Mutating a nanobody against a carrier domain-containing protein

The target was a carrier domain-containing protein from Streptomycetaceae.

Target sequence: MAELTEPGEPPRPSRPAAPRGPAASAGPGDPGALTGLVADVLRTPVEEVTEETGPATTSAWTSLRHVQIVSRVEQVYGIRFTGREARGCRTVGALRAALAGKLGAP

Starting nanobody, numbered sequentially along the chain: QVQLQESGGGLVQPGGSLRLSCAASGSISSFYDLGWYRQAPGKQRELVAAIVVDFGTGYADSVKGRFTISRDNAKNTVYLQMNSLKPEDTAVYYCTAYDAETGQTYWGQGTQVTVSS

Predicted structure:
């Protein structure tokens, strides 16, 4: 019996919601934009978010929040991380470095 | 390569429980990220529960304390235990598996959950 994963069948309907972010409000040169994004997803005061913030330093950074952070960054900055890049983003600092690499830094 | 099939949805009264199952036709590697999304009519699809490799589990605030995601590697199955169900939980629920090595995301067809008296 044919299933949705048959070779000629189109991919499943739309991926998790990750619409493009507004171009003017989320530049790579605004270090506070990323920090604020992470703070918003974690429901954490922005002043508590540091470059070392991650699953090892805060219980707020759960699996679900990690998926949301990555998706929100992809949406806001108009980029896509590979799975390995996303898993390597275990701190805000690592996330910032990965984002910089996606935005055209060699 | 991986096919996912959800089951266990249905009609349930408020306060009731359901357990959703997601059977995979291929092996769900310990390296796959797993999740449950839901989409109600007229709403955006939302992630409600996830297991991400090296990050553990996580839940949306709206379901925390009521829903539990789990996996049984021997049965190649992902579960979502849903307790204390409310009418706002009414949605189609989708199981996902993400292979970080290939970048492939697999989705099930969805199973309807309706919470209504």

All the structures and outcomes here came from prediction rather than measurement, and may not reflect real binding.

1. We began with Y98W/E101D/T105L, all in the binder's CDR3. Y98 lay against the target's G83 and hydrogen-bonded to its backbone, E101 formed a salt bridge with the target's R84, and T105 had no lasting contact. These mutations were predicted to improve binding greatly. The nanobody shifted, W98 settled against the target's V67, D101 kept the salt bridge, and L105 stayed free. A hydrophobic fit between tryptophan and valine may have helped. This variant became the template, the best design so far, on which we built next.

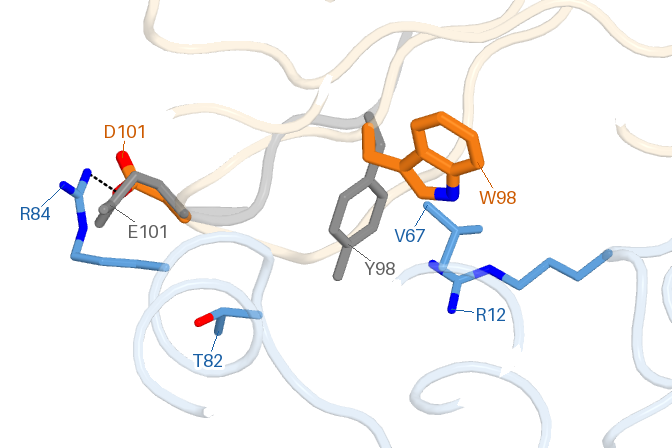
Y98W/E101D with target residues R12, V67, T82 and R84, showing old side chains in gray, new ones in orange and the target's in blue. Here and below, any dashes link polar atoms that lie close in one sampled model; some don't hold up in repeat predictions, and the text doesn't count them.

2. Next came Y32F/A100E. In CDR1, Y32 grazed the target's R87, while A100 in CDR3 rested on the target's R84 and made backbone hydrogen bonds with G83 and R84. This variant was predicted to be a weaker binder than the template. E100 gained salt bridges to both arginines, but the pose moved, F32 found no stable partner, and the binder's S30 and V52 lost hydrogen bonds. Those losses may have outweighed the new charge pairs.

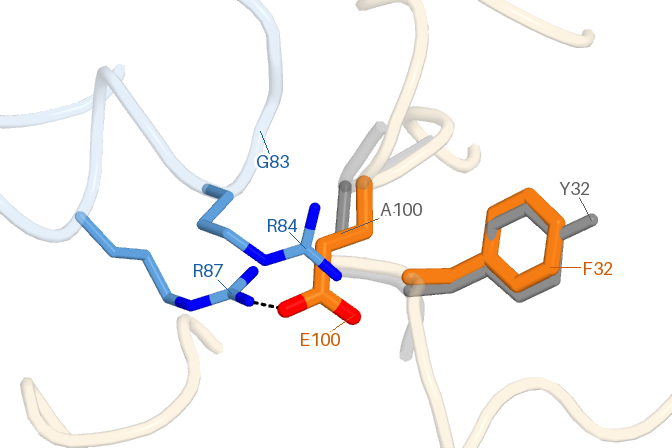
Y32F/A100E with target residues G83, R84 and R87.

3. With D33S/W98K/A100E, we replaced CDR1's D33, which paired with the target's R87, along with W98 on the target's V67 and A100 beside its G83 and R84. Predicted engagement with the target was enhanced. In a shifted pose, K98 formed a salt bridge with the target's E74 and a hydrogen bond to its F81 backbone. E100 took over R87, S33 brushed V67, and the binder's Y32 moved onto the target's H66, G83 and A86. Matching charges on both sides plausibly favored this arrangement, and it became the template.

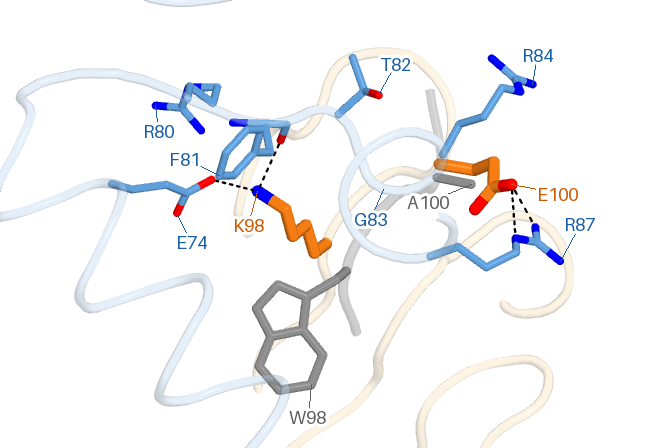
W98K/A100E with target residues E74, F81, G83, R84 and R87.

4. D54Q/K98R/E100R changed charged residues in CDR2 and CDR3. D54 and E100 both paired with the target's R87, and K98 with its E74. The modeled interface bound far worse. R98 still reached E74 but lost the F81 hydrogen bond, Q54 only hydrogen-bonded and packed with R87, and R100 kept just its backbone bonds. Removing acids and adding a positive charge beside the target's arginines was the likely problem.

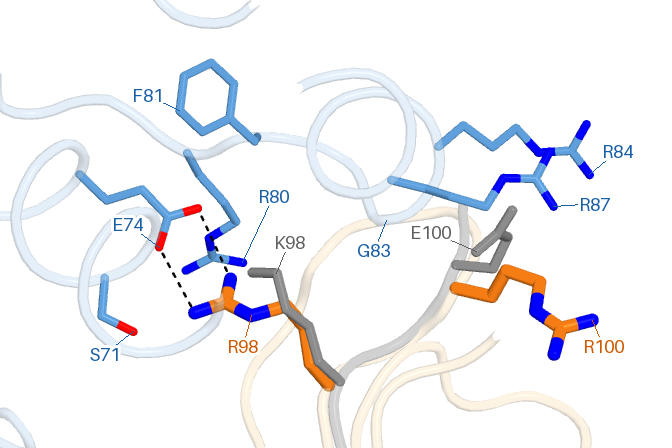
K98R/E100R with target residues E74, F81, R84 and R87.

5. Then we tried G56L/D101E/L105F. G56 in CDR2 hydrogen-bonded through its backbone to the target's S63, D101 paired with the target's R84, and L105 skimmed its R80. The combination was expected to be neutral for binding, and the template stayed. L56 bonded to S63, E101 kept the salt bridge, and F105 had no persistent contact. The binder's A50 gained packing while its D54, T57 and G58 lost polar contacts, so the changes may have balanced.

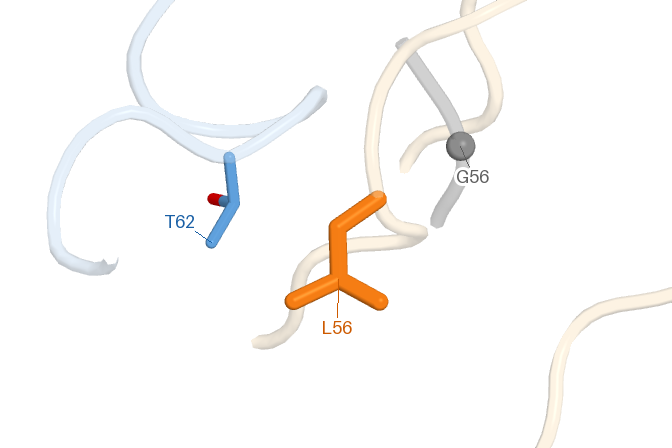
G56L with target residue T62.

6. Y32Q/D101Q put glutamine in CDR1 and CDR3. Y32 hydrogen-bonded to the target's H66 and lay across G83, A86 and R87, while D101 paired with the target's R84. In the model, the stability of the complex was about unchanged. Q32 packed only against G83, and Q101 gave up the salt bridge. Those contacts were apparently dispensable here, though the structure did not show why. We kept the template.

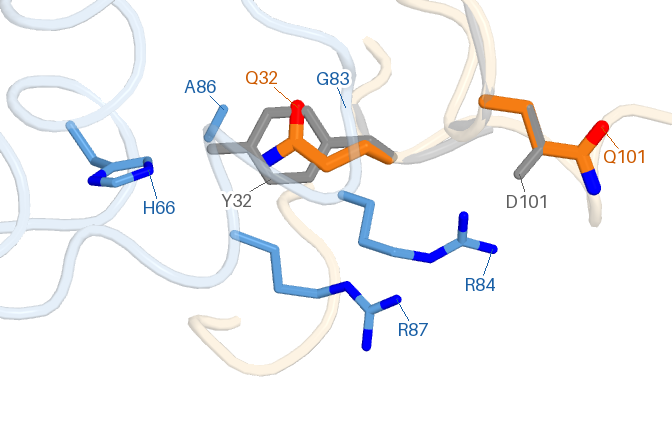
Y32Q/D101Q with target residues H66, G83, R84, A86 and R87.

7. In A50V/F55Y/K98Y, CDR2's A50 lightly touched the target's S63 and V67, and F55 nestled among its P55, W61, T62, S63 and H66. K98 held the target's E74 and F81. These mutations made little difference to predicted binding, so none was kept. V50 packed against S63 and L64, Y55 stayed at the same patch and reached R87, and Y98 hydrogen-bonded to E74 and F81. Tyrosine seemed able to stand in for lysine by serving the same partners.

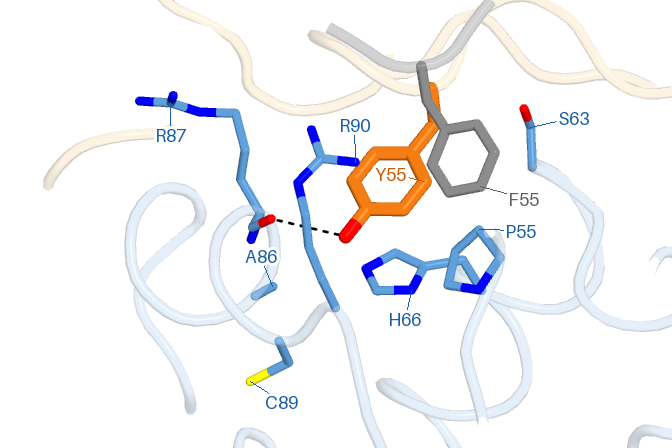
F55Y with target residues P55, S63, H66 and R87.

8. We turned to G58E/E100D/G103N. The backbone of G58 in CDR2 bonded to the target's S63, E100 engaged its G83, R84 and R87, and G103 in CDR3 skirted the stretch from R80 to G83. Compared with the template, this was predicted to be a much weaker binder. No reliable pose emerged, so contacts could not explain the result. Replacing glycines and shortening the acid were both possible causes.

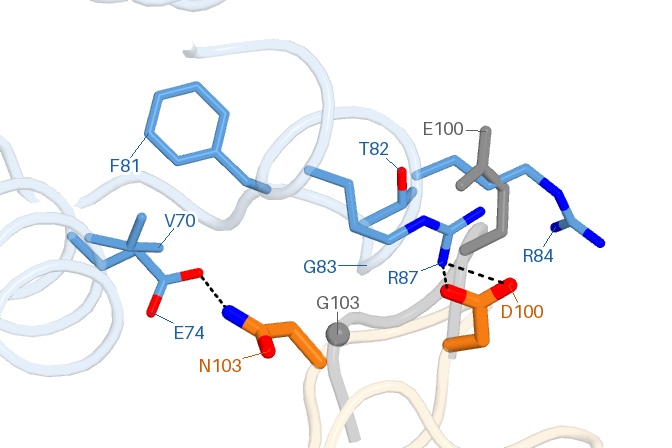
E100D/G103N with target residues F81, T82, G83, R84 and R87.

9. V52E/F55E/T102V altered CDR2's V52, which rested on the target's S63, and F55, which sat by its P55 and H66. CDR3's T102 grazed the target's R80 and T82. Engagement was expected to be impaired. E52 gained a salt bridge to the target's R90 and V102 behaved like threonine, but E55 had no lasting contact, and the binder's V53 and D54 lost interactions with R87. The new charge pair probably could not repay the loss of the ring.

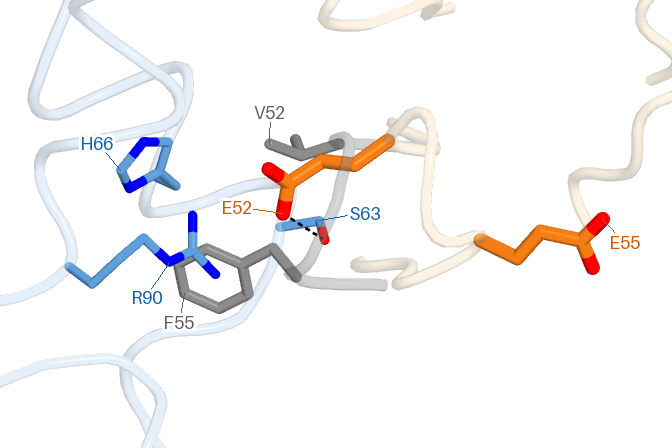
V52E/F55E with target residues S63, H66 and R90.

10. Y32L/T57E/K98Q touched all three loops. Y32 spanned the target's H66, G83, A86 and R87, T57 in CDR2 made a backbone bond to its S63, and K98 held E74 and F81. The predicted interface bound much worse. L32 kept G83 and R87, E57 hardly reached S63, and Q98 lost its partners. The binder's D99 also lost its backbone bond to the target's G83, suggesting that CDR3 had loosened.

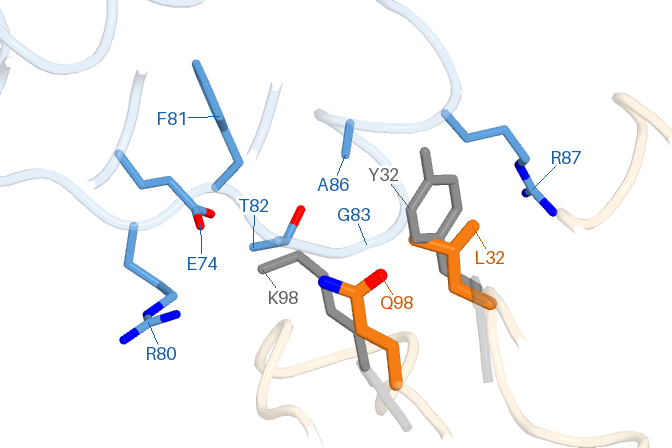
Y32L/K98Q with target residues E74, F81, G83, A86 and R87.

11. G58I/D101Y replaced the glycine bonded to the target's S63 and the aspartate paired with its R84. This was computed to be very detrimental to binding. I58 packed against S63 and V67, Y101 only brushed the target's T82, and the pose shifted, costing the binder's Y32, V52 and F55 some contacts. Since variant 6 had tolerated losing the R84 salt bridge, added bulk seemed the better explanation.

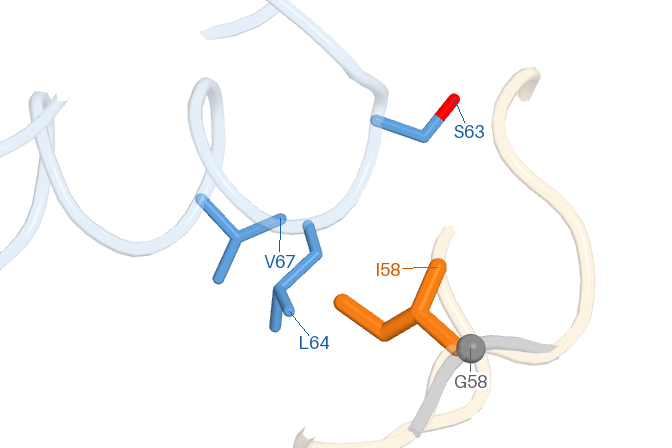
G58I with target residues S63, L64 and V67.

12. For Y32G/S33R/L105H, we started from Y32 lying between the target's H66 and R87, with S33 and L105 just touching its V67 and R80, respectively. The modeled complex was destabilized. G32 made no stable contact, R33 leaned on V67, and H105 grazed the target's E74. Despite extra contacts from the binder's K98 and E100, emptying position 32 or bringing arginine to an arginine-rich surface may have hurt.

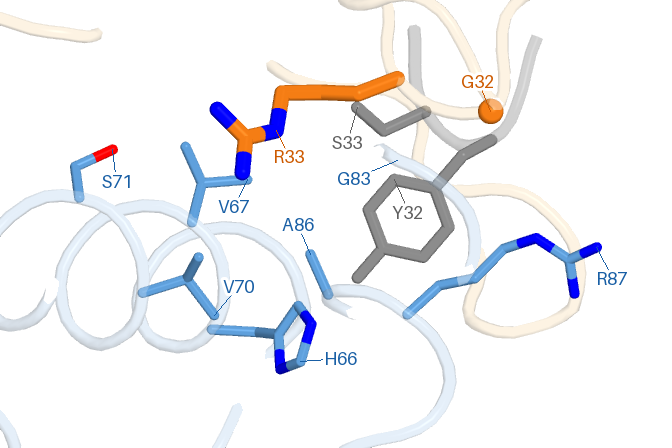
Y32G/S33R with target residues H66, V67, G83, A86 and R87.

13. Y32F/T57I removed the tyrosine hydroxyl from a residue that hydrogen-bonded to the target's H66, and changed the threonine whose backbone bonded to its S63. The pair was predicted to improve binding. F32 packed against H66, G83, A86 and R87, I57 kept the backbone bond, and the binder's F55 gained packing against R87. Unlike in variant 2, the ring at 32 was already seated on the target, which may explain why phenylalanine now fitted. This became the template.

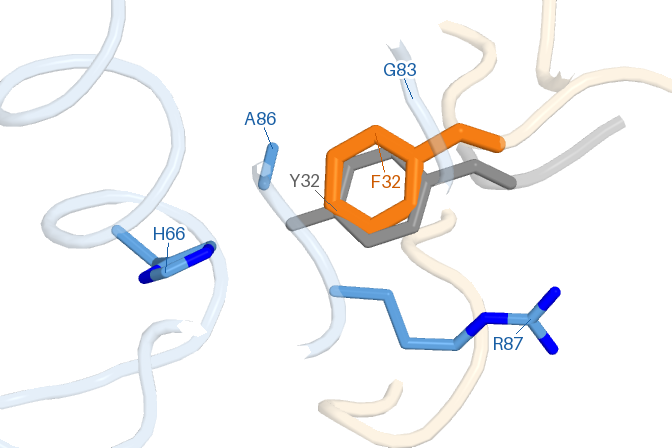
Y32F with target residues H66, G83, A86 and R87.

14. G58Q/Y59F/E100V followed. In CDR2, G58 bonded to the target's S63 and Y59 skimmed its L64, while E100 paired with its R87. The variant was expected to bind more weakly than the template. Q58 added packing against the target's T62 and L64, and F59 changed little, but the binder's I57 lost its S63 bond. V100 retained the backbone bonds without the salt bridge, a plausible source of the decline.

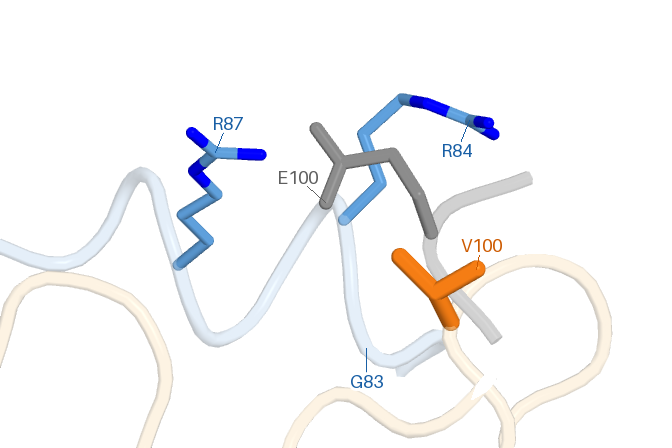
E100V with target residues G83, R84 and R87.

15. F32Y/E100V changed the ring covering the target's H66, G83, A86 and R87, and the glutamate paired with R87. Modeled engagement with the target was impaired. Y32 regained its hydrogen bond to H66, while V100 again lacked the salt bridge. Both variants with this valine pointed to a role for the charge, although neither tested it alone.

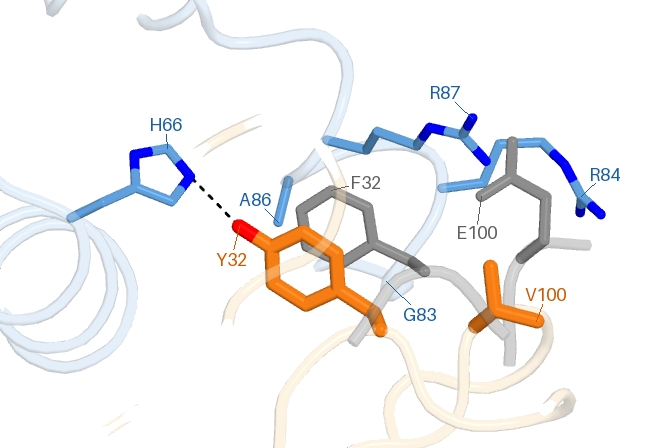
F32Y/E100V with target residues H66, G83, R84, A86 and R87.

16. In G56W/L105I, G56 now only brushed the target's S63, and L105 had no regular partner. The computed interface bound worse. W56 bonded to S63 through its backbone and I105 grazed the target's R80, but the binder's V53 and D54 let go of R87. Leucine had been tolerated at 56, so the larger tryptophan may have disturbed CDR2.

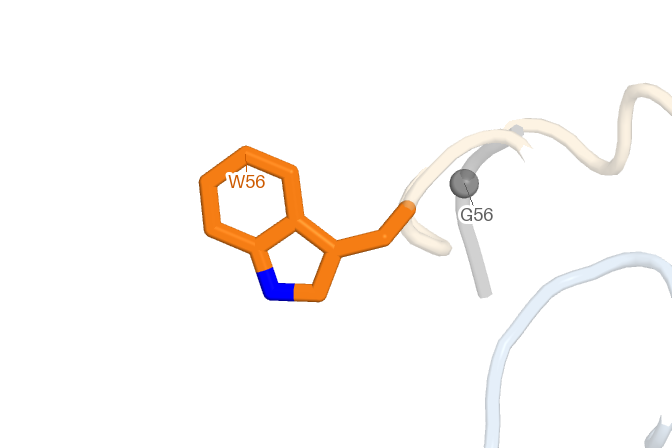
G56W, with no target residue close enough to be drawn.

17. F55K/G103L replaced the ring lying against the target's P55, S63, H66, R87 and R90, and the glycine beside its R80 to G83 stretch. This was predicted to be detrimental to binding. K55 kept only H66. L103 gained contacts with R80, F81 and T82, though the binder's Q104 lost its hydrogen bond to R80. Lysine probably suited this site poorly, lacking a flat face and bringing positive charge near arginines.

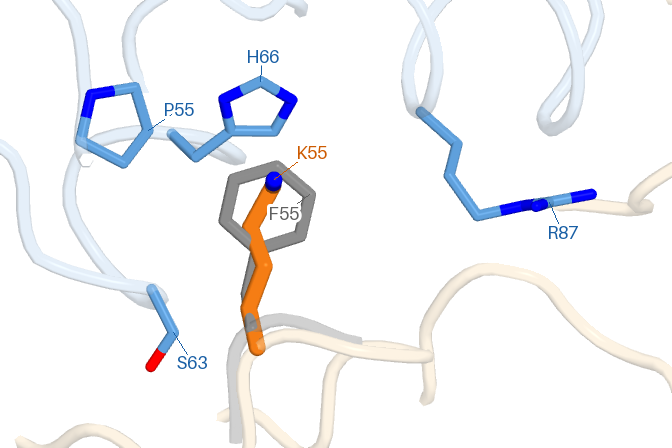
F55K with target residues P55, S63, H66 and R87.

The best design overall was variant 13, which carried Y32F/D33S/T57I/Y98K/A100E/E101D/T105L relative to the start. It was predicted to bind far better than the starting nanobody, with a confidently modeled interface.

Final sequence: QVQLQESGGGLVQPGGSLRLSCAASGSISSFFSLGWYRQAPGKQRELVAAIVVDFGIGYADSVKGRFTISRDNAKNTVYLQMNSLKPEDTAVYYCTAKDEDTGQLYWGQGTQVTVSS

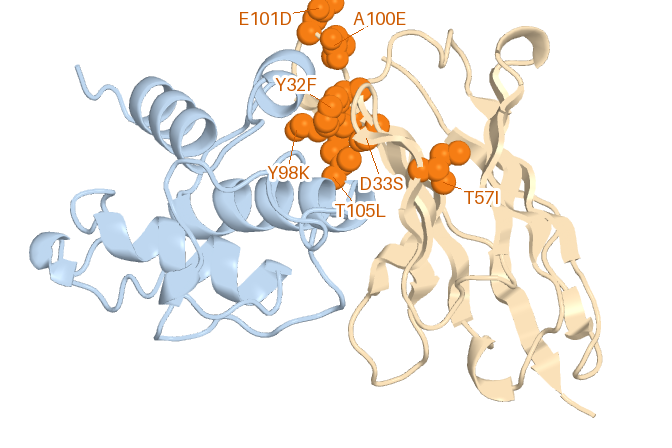
The whole final complex, with the target in pale blue, the binder in pale orange and side chains that differ from the start as orange spheres.

So what did this target want? The predictions favored acids facing its R84 and R87, especially glutamate at binder position 100, supported by D54 and the more dispensable D101. At binder position 98, they favored a side chain reaching both the target's E74 and its F81 backbone, as lysine and tyrosine did. They also favored an aromatic ring at 55 against the target's P55, S63 and H66, and phenylalanine at 32 across its H66, G83, A86 and R87, although glutamine was tolerated there. Backbone bonds completed the fit, from the binder's I57 and G58 to the target's S63, and from its D99 and E100 to the target's G83 and R84.

The predictions argued against a charge at binder position 55, losing the acid at 100, tryptophan at 56, and replacing the glycines at 58 and 103. Because mutations always came in groups, each of these preferences remained an inference.